A lysine near the end of a helix projects from this site on a Retrotransposon Copia-like N-terminal domain-containing protein from Pentapetalae, close to a tryptophan, a tyrosine and several isoleucines. The binder is an antibody Fv with heavy (HC) and light (LC) variable domains. All structures and binding effects described here come from prediction, not measurement.

Target: MAIVNLLPPSKGDHPGHLLVPIKLNRTNYPYWSKSMIHALTAKNKIGFINGSIEQPSEKDQPTEYTLWNQRNNMILSWLTHSVEPDLAKGVIHAKTAYQVWEDFKDQFS

Starting design: VH: EVQLVQSGAEVKKPGESLKISCQAFGYDDFLDPVEWIRQMPGQGLEWIGLIWPIDSKTNYNENFKGQATLSADKSSSTAYLQWSSLKASDTAMYFCAREPDGGGRSFALHYWGQGTMVTVSS VL: DVVMTQTPLSLPVTPGEPASISCTSGQSLLSSDGSRRLHWYLQKPGQSPKLLIYKVSNRASGVPDRFSGSGSGTDFTLKISRVEAEDVGVYFCSQFRNNRRTFGQGTKLEIK

The predicted pose of the binder on its target:
């Protein structure tokens, strides 16, 4: 898919980076979610959580899959670091940033 | 539940431009795309394109590139379709549509606006 | 763009009889998650289209169980087990892939 955002990571895209000023807890989902949406939009990564950037077939498109997976894993790391530790254990089993986002929405919204 | 309400019917002359609105009512986190579809009288459905309101990214049917322009205003929960240099063959019903908020990303269009009839005649 | 071809384009049916509509895509609709974004809509006279079936075989809320969908790869079918007068309208299949949508030409179902 030519419009999939497979460009190399930008200089500011580090897996351990805290994207929002607070961590998700059981009381602040509306604020946390809006802040995270703005952060991911600014990094041109919102497509990984809204579904506009689809996972390529590993079998049919292995190069595209590898680049997609690198970005997906970076965003998973950002999401995991942006939540309180007891919440991270509950959602770490998801393989995609999209699924983590949907799980948070279902659980806390 | 989302309800889509479109602007009213329009009568235009060839060469004029068009701007149709589609306002969403209900909860909206702007993470769903808004799609636009037209239907000429007695004809089938033609996809015009979509816009993701959160980042304004668009994708268009190649047949309408250069004629159709999609935009969104998150503050009013309104998406817009603009059409330049109308021809009589652009006479059609224009729909906006969206999938449900949340749940698996099916891109199934569950919510449809009521349609905006645009008549282009001299 | 993925071309979607519907047959038949006109389908007169006697009430109480079954009906079947075919939709064929120009390429596979299989997504990496194993699902297929092939949907069916009914447009009754004078109305906006309404979703009937999503992802091949799932009925939308409020859709009677006489409607069913099936298929795989490139070949898909909508079946109505017993046609009723309220089923009159134009049926469209639709696919969504790679941030783009296409529709079949439509099948006009009429009561004879």
């Amino acid at each position: 898919m030519a419009i999939v955002n497979l460009l190399p990571p930008s200089k500011g895209d580090h897996p351990g980076h805290l994207l929002v000023p607070i961590k998700l807890n059981r009381t602040n989902y509306p604020y946390w979610s809006k802040s995270m949406i703005h952060a991911l939009t600014a990094k041109n990564k919102i497509g990984f959580i809204n579904g506009s950037i689809e996972q390529p077939s590993e079998k049919d498109q292995p190069t595209e899959y590898t680049l997609w997976n690198q970005r997906n894993n970076m965003i998973l790391s950002w999401l995991t670091h942006s939540v309180e530790p007891d919440l991270a254990k509950g959602v770490i089993h998801a393989k995609t940033a999209y699924q983590v986002w949907e799980d948070f929405k279902d659980q806390f919204s | 539940e989302v309800q889509l309400v479109q602007s009213g019917a329009e009568v235009k002359k060839p060469g004029e431009s068009l701007k149709i609105s589609c306002q969403a009512f209900g909860y909206d986190d702007f993470l769903d795309p808004v799609e636009w579809i037209r239907q000429m009288p007695g004809q089938g459905l033609e996809w015009i394109g979509l816009i993701w309101p959160i980042d304004s990214k668009t994708n268009y049917n190649e047949n309408f590139k250069g004629q159709a322009t999609l935009s969104a205003d998150k503050s009013s929960s309104t998406a817009y379709l603009q059409w330049s240099s109308l021809k009589a063959s652009d006479t059609a019903m224009y729909f906006c549509a969206r999938e449900p908020d949340g749940g698996g990303r099916s891109f199934a269009l569950h919510y449809w606006g009521q349609g905006t009839m645009v008549t282009v005649s001299s | 763009d993925v071309v979607m071809t519907q047959t038949p384009l006109s389908l007169p049916v006697t009430p109480g009889e079954p009906a079947s509509i075919s939709c064929t895509s120009g390429q596979s609709l299989l997504s990496s998650d194993g699902s297929r974004r092939l949907h069916w809509y009914l447009q009754k006279p004078g109305q906006s289209p309404k979703l009937l079936i999503y992802k091949v075989s799932n009925r939308a809320s409020g859709v009677p169980d006489r409607f069913s969908g099936s298929g795989s790869g490139t070949d898909f079918t909508l079946k109505i087990s017993r046609v009723e007068a309220e089923d009159v309208g134009v049926y469209f299949c639709s696919q969504f892939r790679n941030n783009r949508r296409t529709f079949g030409q439509g099948t006009k179902l009429e009561i004879k």

Numbering is sequential along each chain, and residues not marked HC or LC belong to the target. The lysine, Lys105, initially forms salt bridges with HC Asp29 and HC Asp101. HC Leu31 and HC Ile54 cover the nonpolar patch around Ile37 and Ile46, while HC Arg105 lies against Tyr98. The starting design serves as the working design until a variant surpasses it.

With phenylalanine in place of HC Trp52 and asparagine in place of HC Asp55, predicted affinity falls sharply. The original CDR-H2 residues pack against Asn50 and Ser52, and against Ile46, respectively. Both mutations are conservative, yet the variant cannot be placed reliably, leaving the cause unclear.

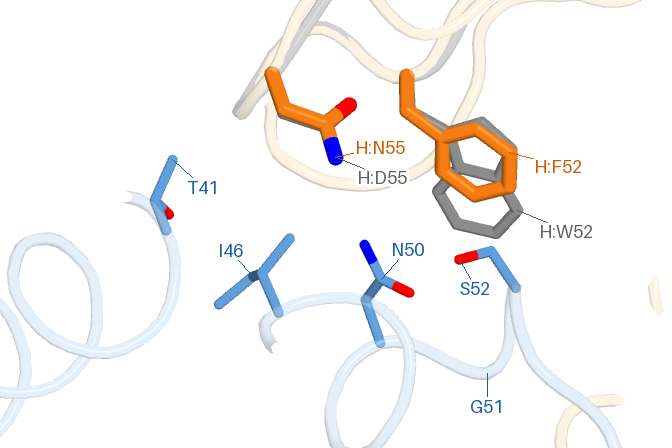
Phenylalanine in place of HC Trp52 and asparagine in place of HC Asp55, overlaid on the earlier pose near Ile46, Asn50 and Ser52 (old side chains gray, new orange, target blue). These views use one predicted model apiece and draw its polar contacts as dashes; the text goes by what most predictions agree on, which may be fewer bonds.

Proline in place of HC Asp101, with leucine in place of both HC Phe107 and LC Asn98, is predicted to be strongly deleterious. The aspartate pairs with Lys105, whereas the other two only graze Gly51 and Glu54. The new pose is uncertain, but proline removes a charge and may constrain CDR-H3.

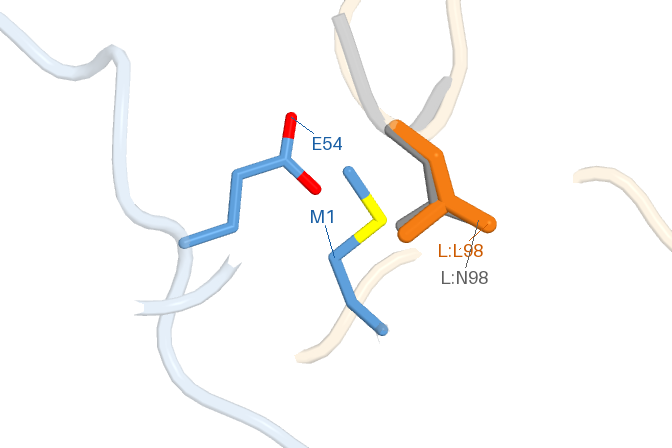
Leucine in place of LC Asn98, overlaid on the earlier pose near Met1 and Glu54.

The next variant has proline in place of HC Leu31, glutamine in place of HC Trp52 and aspartate in place of LC Asn98; the modelled interface deteriorates severely. No dependable pose emerges. The leucine normally contacts Ile37, Ile46, Asn50 and Trp101, so losing it along with the tryptophan plausibly strips away much of the packing.

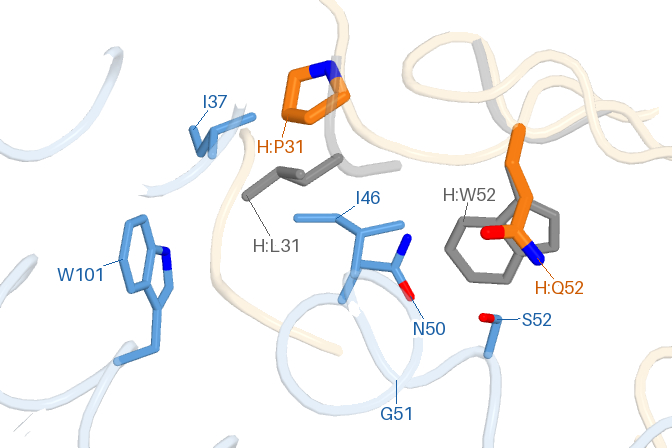
Proline in place of HC Leu31 and glutamine in place of HC Trp52, overlaid on the earlier pose near Ile37, Ile46, Asn50 and Trp101.

For tyrosine in place of HC Phe107, phenylalanine in place of LC Asn98 and isoleucine in place of LC Asn99, the predicted effect is negative. The original residues make little or no contact and the new arrangement is unresolved, so contacts offer no explanation.

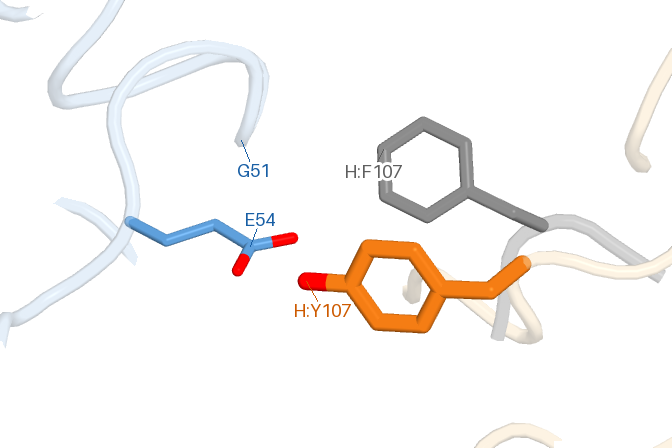
Tyrosine in place of HC Phe107, overlaid on the earlier pose near Gly51 and Glu54.

Valine in place of HC Asp29, lysine in place of HC Leu31 and serine in place of HC Ile54 bring a steep fall in predicted affinity. Although the docking is ambiguous, the chemistry suggests why: Lys105 loses an acidic partner, and Ile37 and Ile46 are offered charged or polar groups instead of hydrocarbon.

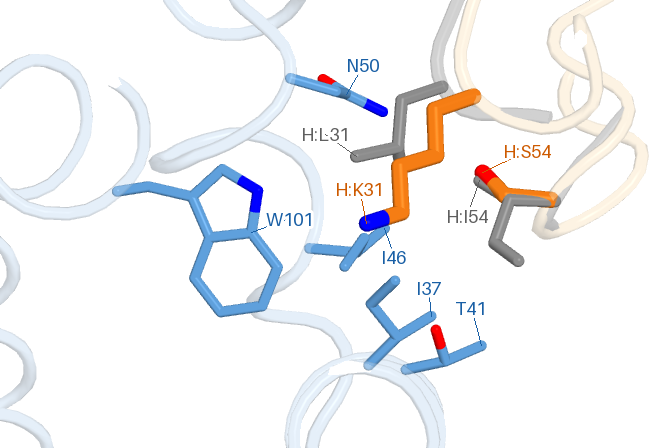
Lysine in place of HC Leu31 and serine in place of HC Ile54, overlaid on the earlier pose near Ile37, Ile46 and Trp101.

Combining asparagine in place of HC Trp52, phenylalanine in place of HC Gly104 and asparagine in place of LC Ser32 has a strongly negative predicted effect. The variant finds no settled orientation. Asparagine probably cannot cover Asn50 and Ser52 as a ring does, and phenylalanine adds bulk where glycine skims Tyr98.

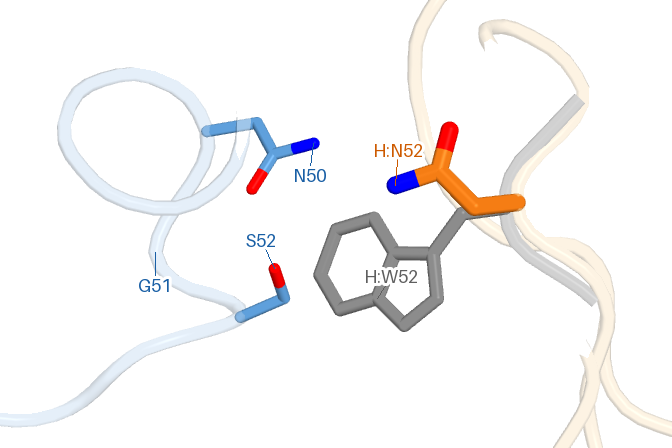
Asparagine in place of HC Trp52, overlaid on the earlier pose near Asn50, Gly51 and Ser52.

With threonine in place of HC Lys57 and leucine in place of LC Asn98, the modelled interface deteriorates greatly. Threonine may be too short to reproduce the lysine's hydrogen bond to Asn44, but without a trustworthy pose, one bond is a thin explanation for so large a change.

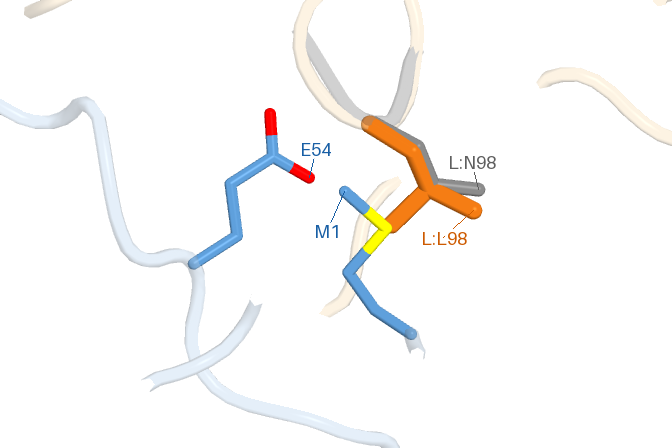
Leucine in place of LC Asn98, overlaid on the earlier pose beside Met1 and Glu54.

Tyrosine in place of HC Ile54, leucine in place of HC Arg105 and isoleucine in place of LC Ser32 are together predicted to be highly deleterious. The arginine packs against Tyr98 and hydrogen-bonds to the Asn50 backbone, a bond leucine's side chain cannot make. Tyrosine may also fit poorly against Ile37 and Ile46, though the binding geometry is undetermined.

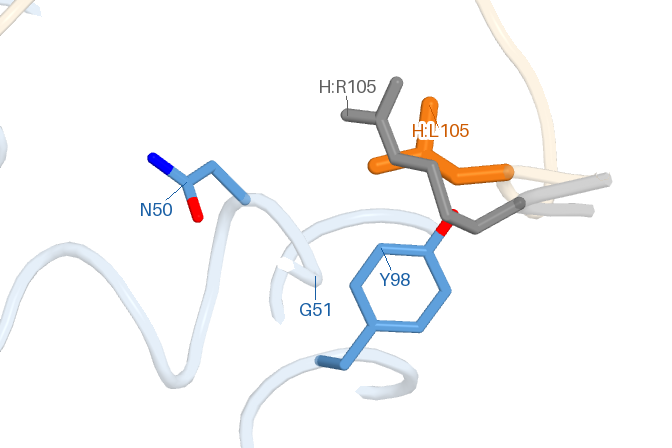
Leucine in place of HC Arg105, overlaid on the earlier pose near Asn50, Gly51 and Tyr98.

Given tryptophan in place of HC Asp29, tyrosine in place of LC Ser32 and tryptophan in place of LC Asn99, predicted affinity falls substantially. A salt bridge to Lys105 is forfeited, and large rings occupy two light-chain positions that previously made scant contact. Crowding is possible, but the pose is too doubtful to tell.

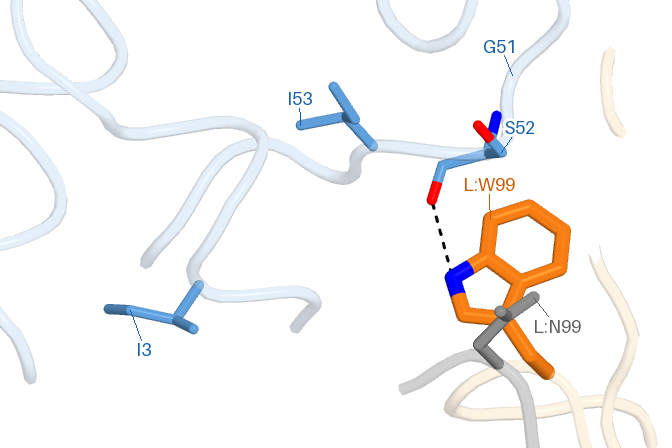
Tryptophan in place of LC Asn99, near Ile3, Gly51, Ser52 and Ile53.

With isoleucine in place of HC Phe30, lysine in place of HC Gly102 and arginine in place of HC Phe107, the modelled interface improves greatly. Where phenylalanine only brushed Gly51, HC Arg107 hydrogen-bonds to the Asn50 backbone, a contact HC Arg105 relinquishes. HC Ile30 lightly touches Ile37, and HC Lys102 shifts the slight contact at its position from Glu102 and Lys105 to Ser109. Hydrogen bonds also appear between the HC Asp101 backbone and Lys105, and between LC Asn99 and the Ser52 backbone. A long donor plausibly suits the exposed backbone, although no mutation can be credited alone. All three enter the working design.

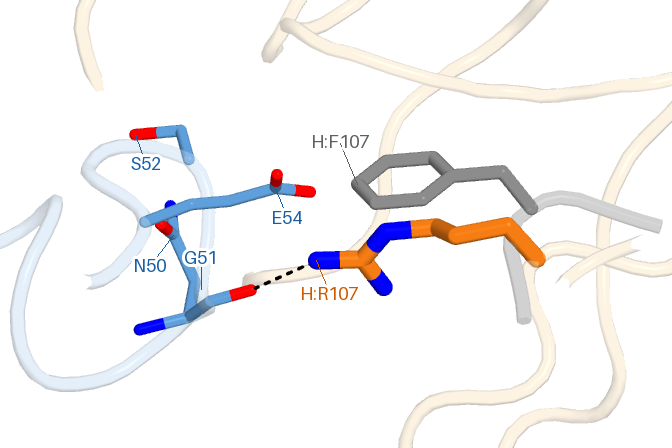
Arginine in place of HC Phe107, near Asn50, Gly51, Ser52 and Glu54.

On this background, methionine in place of HC Gly104 and glutamate in place of LC Arg37 are predicted to be deleterious. The glycine's backbone hydrogen bond to Tyr98 and the arginine's salt bridge to Glu54 disappear, and neither replacement keeps a stable contact. HC Arg105 also leaves Tyr98. Bulk may displace CDR-H3, and glutamate may repel Glu54; gains elsewhere, including an HC Asp32 salt bridge to Lys105, evidently do not compensate.

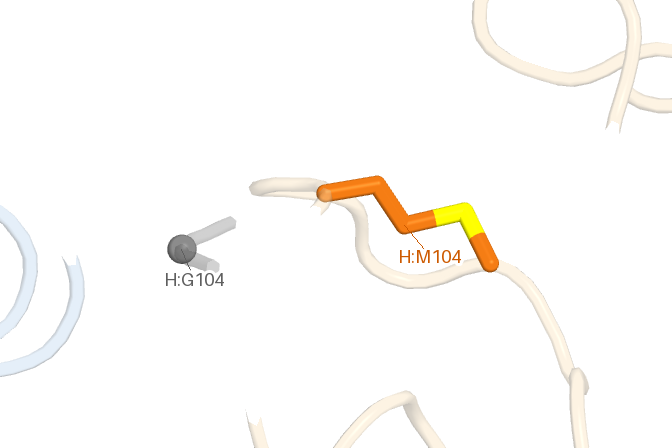
Methionine in place of HC Gly104, with the earlier binder overlaid on the new pose and no target residue near enough to draw.

Phenylalanine in place of HC Ile54 and histidine in place of LC Asn98 have a negative predicted effect. The ring retains Ile37 but trades Ile46 for His38 and Thr41. The histidine gains a backbone hydrogen bond to Glu54, while LC Arg37 loses its salt bridge there and HC Asp29 approaches the like-charged Glu102. The larger side chains may nudge the binder into a poorer fit.

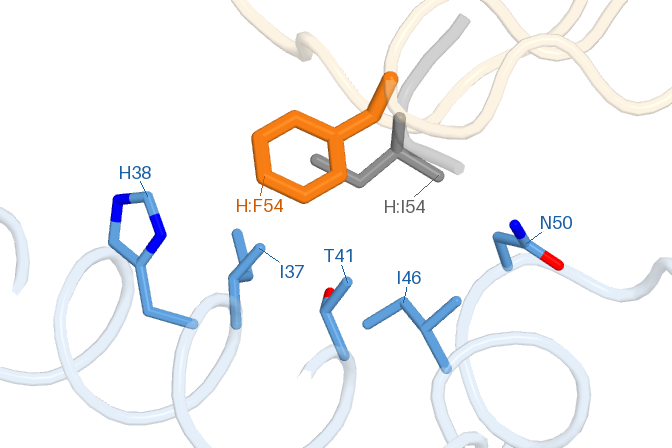
Phenylalanine in place of HC Ile54, near Ile37, His38, Thr41 and Ile46.

Predicted affinity falls with glutamine in place of HC Asp29 and tryptophan in place of HC Leu31. Tryptophan keeps the nonpolar contacts and adds Ile49, but the leucine's backbone hydrogen bond to Asn50 gives way to packing. Neutral glutamine abandons Lys105, and LC Asn99 loses its bond to Ser52. The extra packing apparently fails to offset these polar losses.

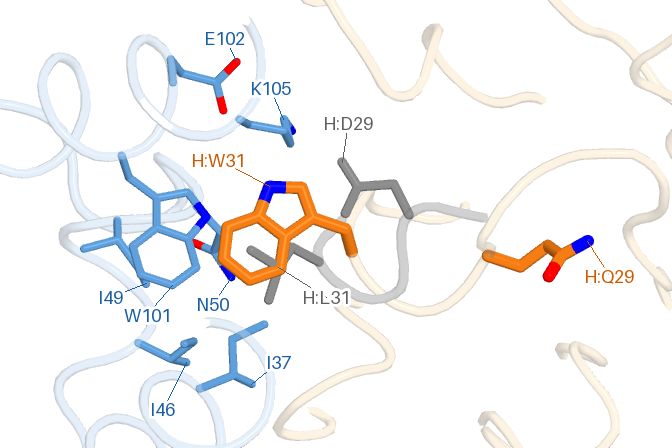
Tryptophan in place of HC Leu31 and glutamine in place of HC Asp29, near Ile37, Ile49, Trp101 and Lys105.

Asparagine in place of HC Asp55 and isoleucine in place of HC Asp101 are predicted to be beneficial. The asparagine packs against Ile46, which aspartate only grazed, and hydrogen-bonds to Ser52; a neutral amide may sit more easily beside hydrocarbon. The isoleucine preserves the backbone bond to Lys105, which gains a salt bridge from HC Asp32. The gain comes despite HC Asp32 nearing Glu102 and the loss of three contacts: HC Ile54 with Ile37, HC Lys57 with Asn44, and LC Arg37 with Glu54. Both mutations join the working design.

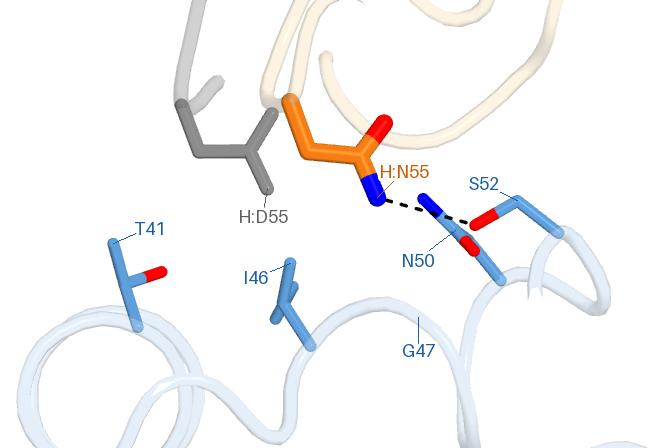
Asparagine in place of HC Asp55, near Ile46, Asn50 and Ser52.

With phenylalanine in place of HC Trp52 and leucine in place of LC Asn99, the predicted effect is neutral. Phenylalanine still packs against Asn50 and Ser52 but lacks the indole's hydrogen bond to the Asn50 backbone. Leucine exchanges the asparagine's hydrogen bonds to Gly51 and Glu54 for added packing on Ser52 and a backbone bond to Glu54. Neither mutation is kept. Both mutations of the first variant are thus accommodated here, suggesting that their effects depend on background.

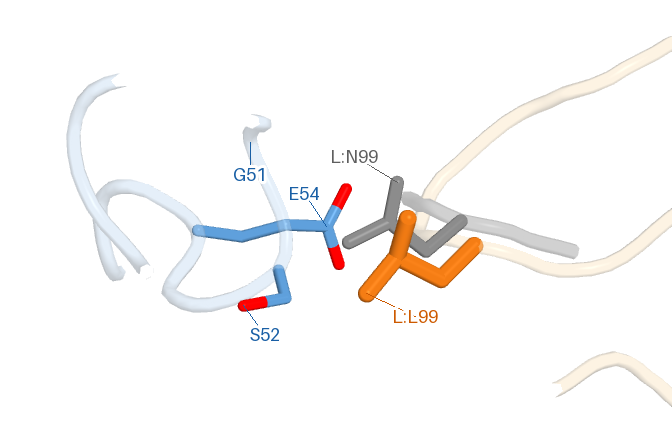
Leucine in place of LC Asn99, near Gly51, Ser52 and Glu54.

The best design overall carries HC Ile30, HC Asn55, HC Ile101, HC Lys102 and HC Arg107. Its interface is confidently modelled, and its predicted affinity is far above that of the start.

Final design: VH: EVQLVQSGAEVKKPGESLKISCQAFGYDDILDPVEWIRQMPGQGLEWIGLIWPINSKTNYNENFKGQATLSADKSSSTAYLQWSSLKASDTAMYFCAREPIKGGRSRALHYWGQGTMVTVSS VL: DVVMTQTPLSLPVTPGEPASISCTSGQSLLSSDGSRRLHWYLQKPGQSPKLLIYKVSNRASGVPDRFSGSGSGTDFTLKISRVEAEDVGVYFCSQFRNNRRTFGQGTKLEIK

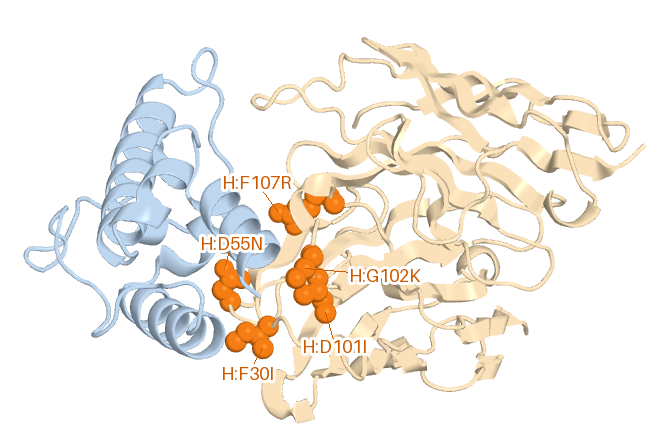
The final complex, with the target pale blue, the binder pale orange and mutated side chains as orange spheres.

For this target, the predictions favor aliphatic side chains at HC Ile30, HC Leu31 and HC Ile54 over the patch formed by Ile37, Ile46, Ile49 and Trp101, with neutral HC Asn55 at its edge. Lys105 is best met by acids, here HC Asp29 and HC Asp32. The Asn50–Ser52 stretch suits an aromatic ring at HC Trp52 and a long donor at HC Arg107. CDR-H3 follows the helix bearing Tyr98: HC Gly104 bonds to that residue through its backbone, HC Arg105 packs against it and pairs with Asp103, and HC Lys102 reaches Asp106 and Ser109. The predictions argue against removing the acid at HC Asp29, enlarging HC Gly104, putting polar or aromatic residues at HC Leu31 or HC Ile54, and replacing HC Trp52 with an amide. Because every variant combines mutations, these preferences remain inferences.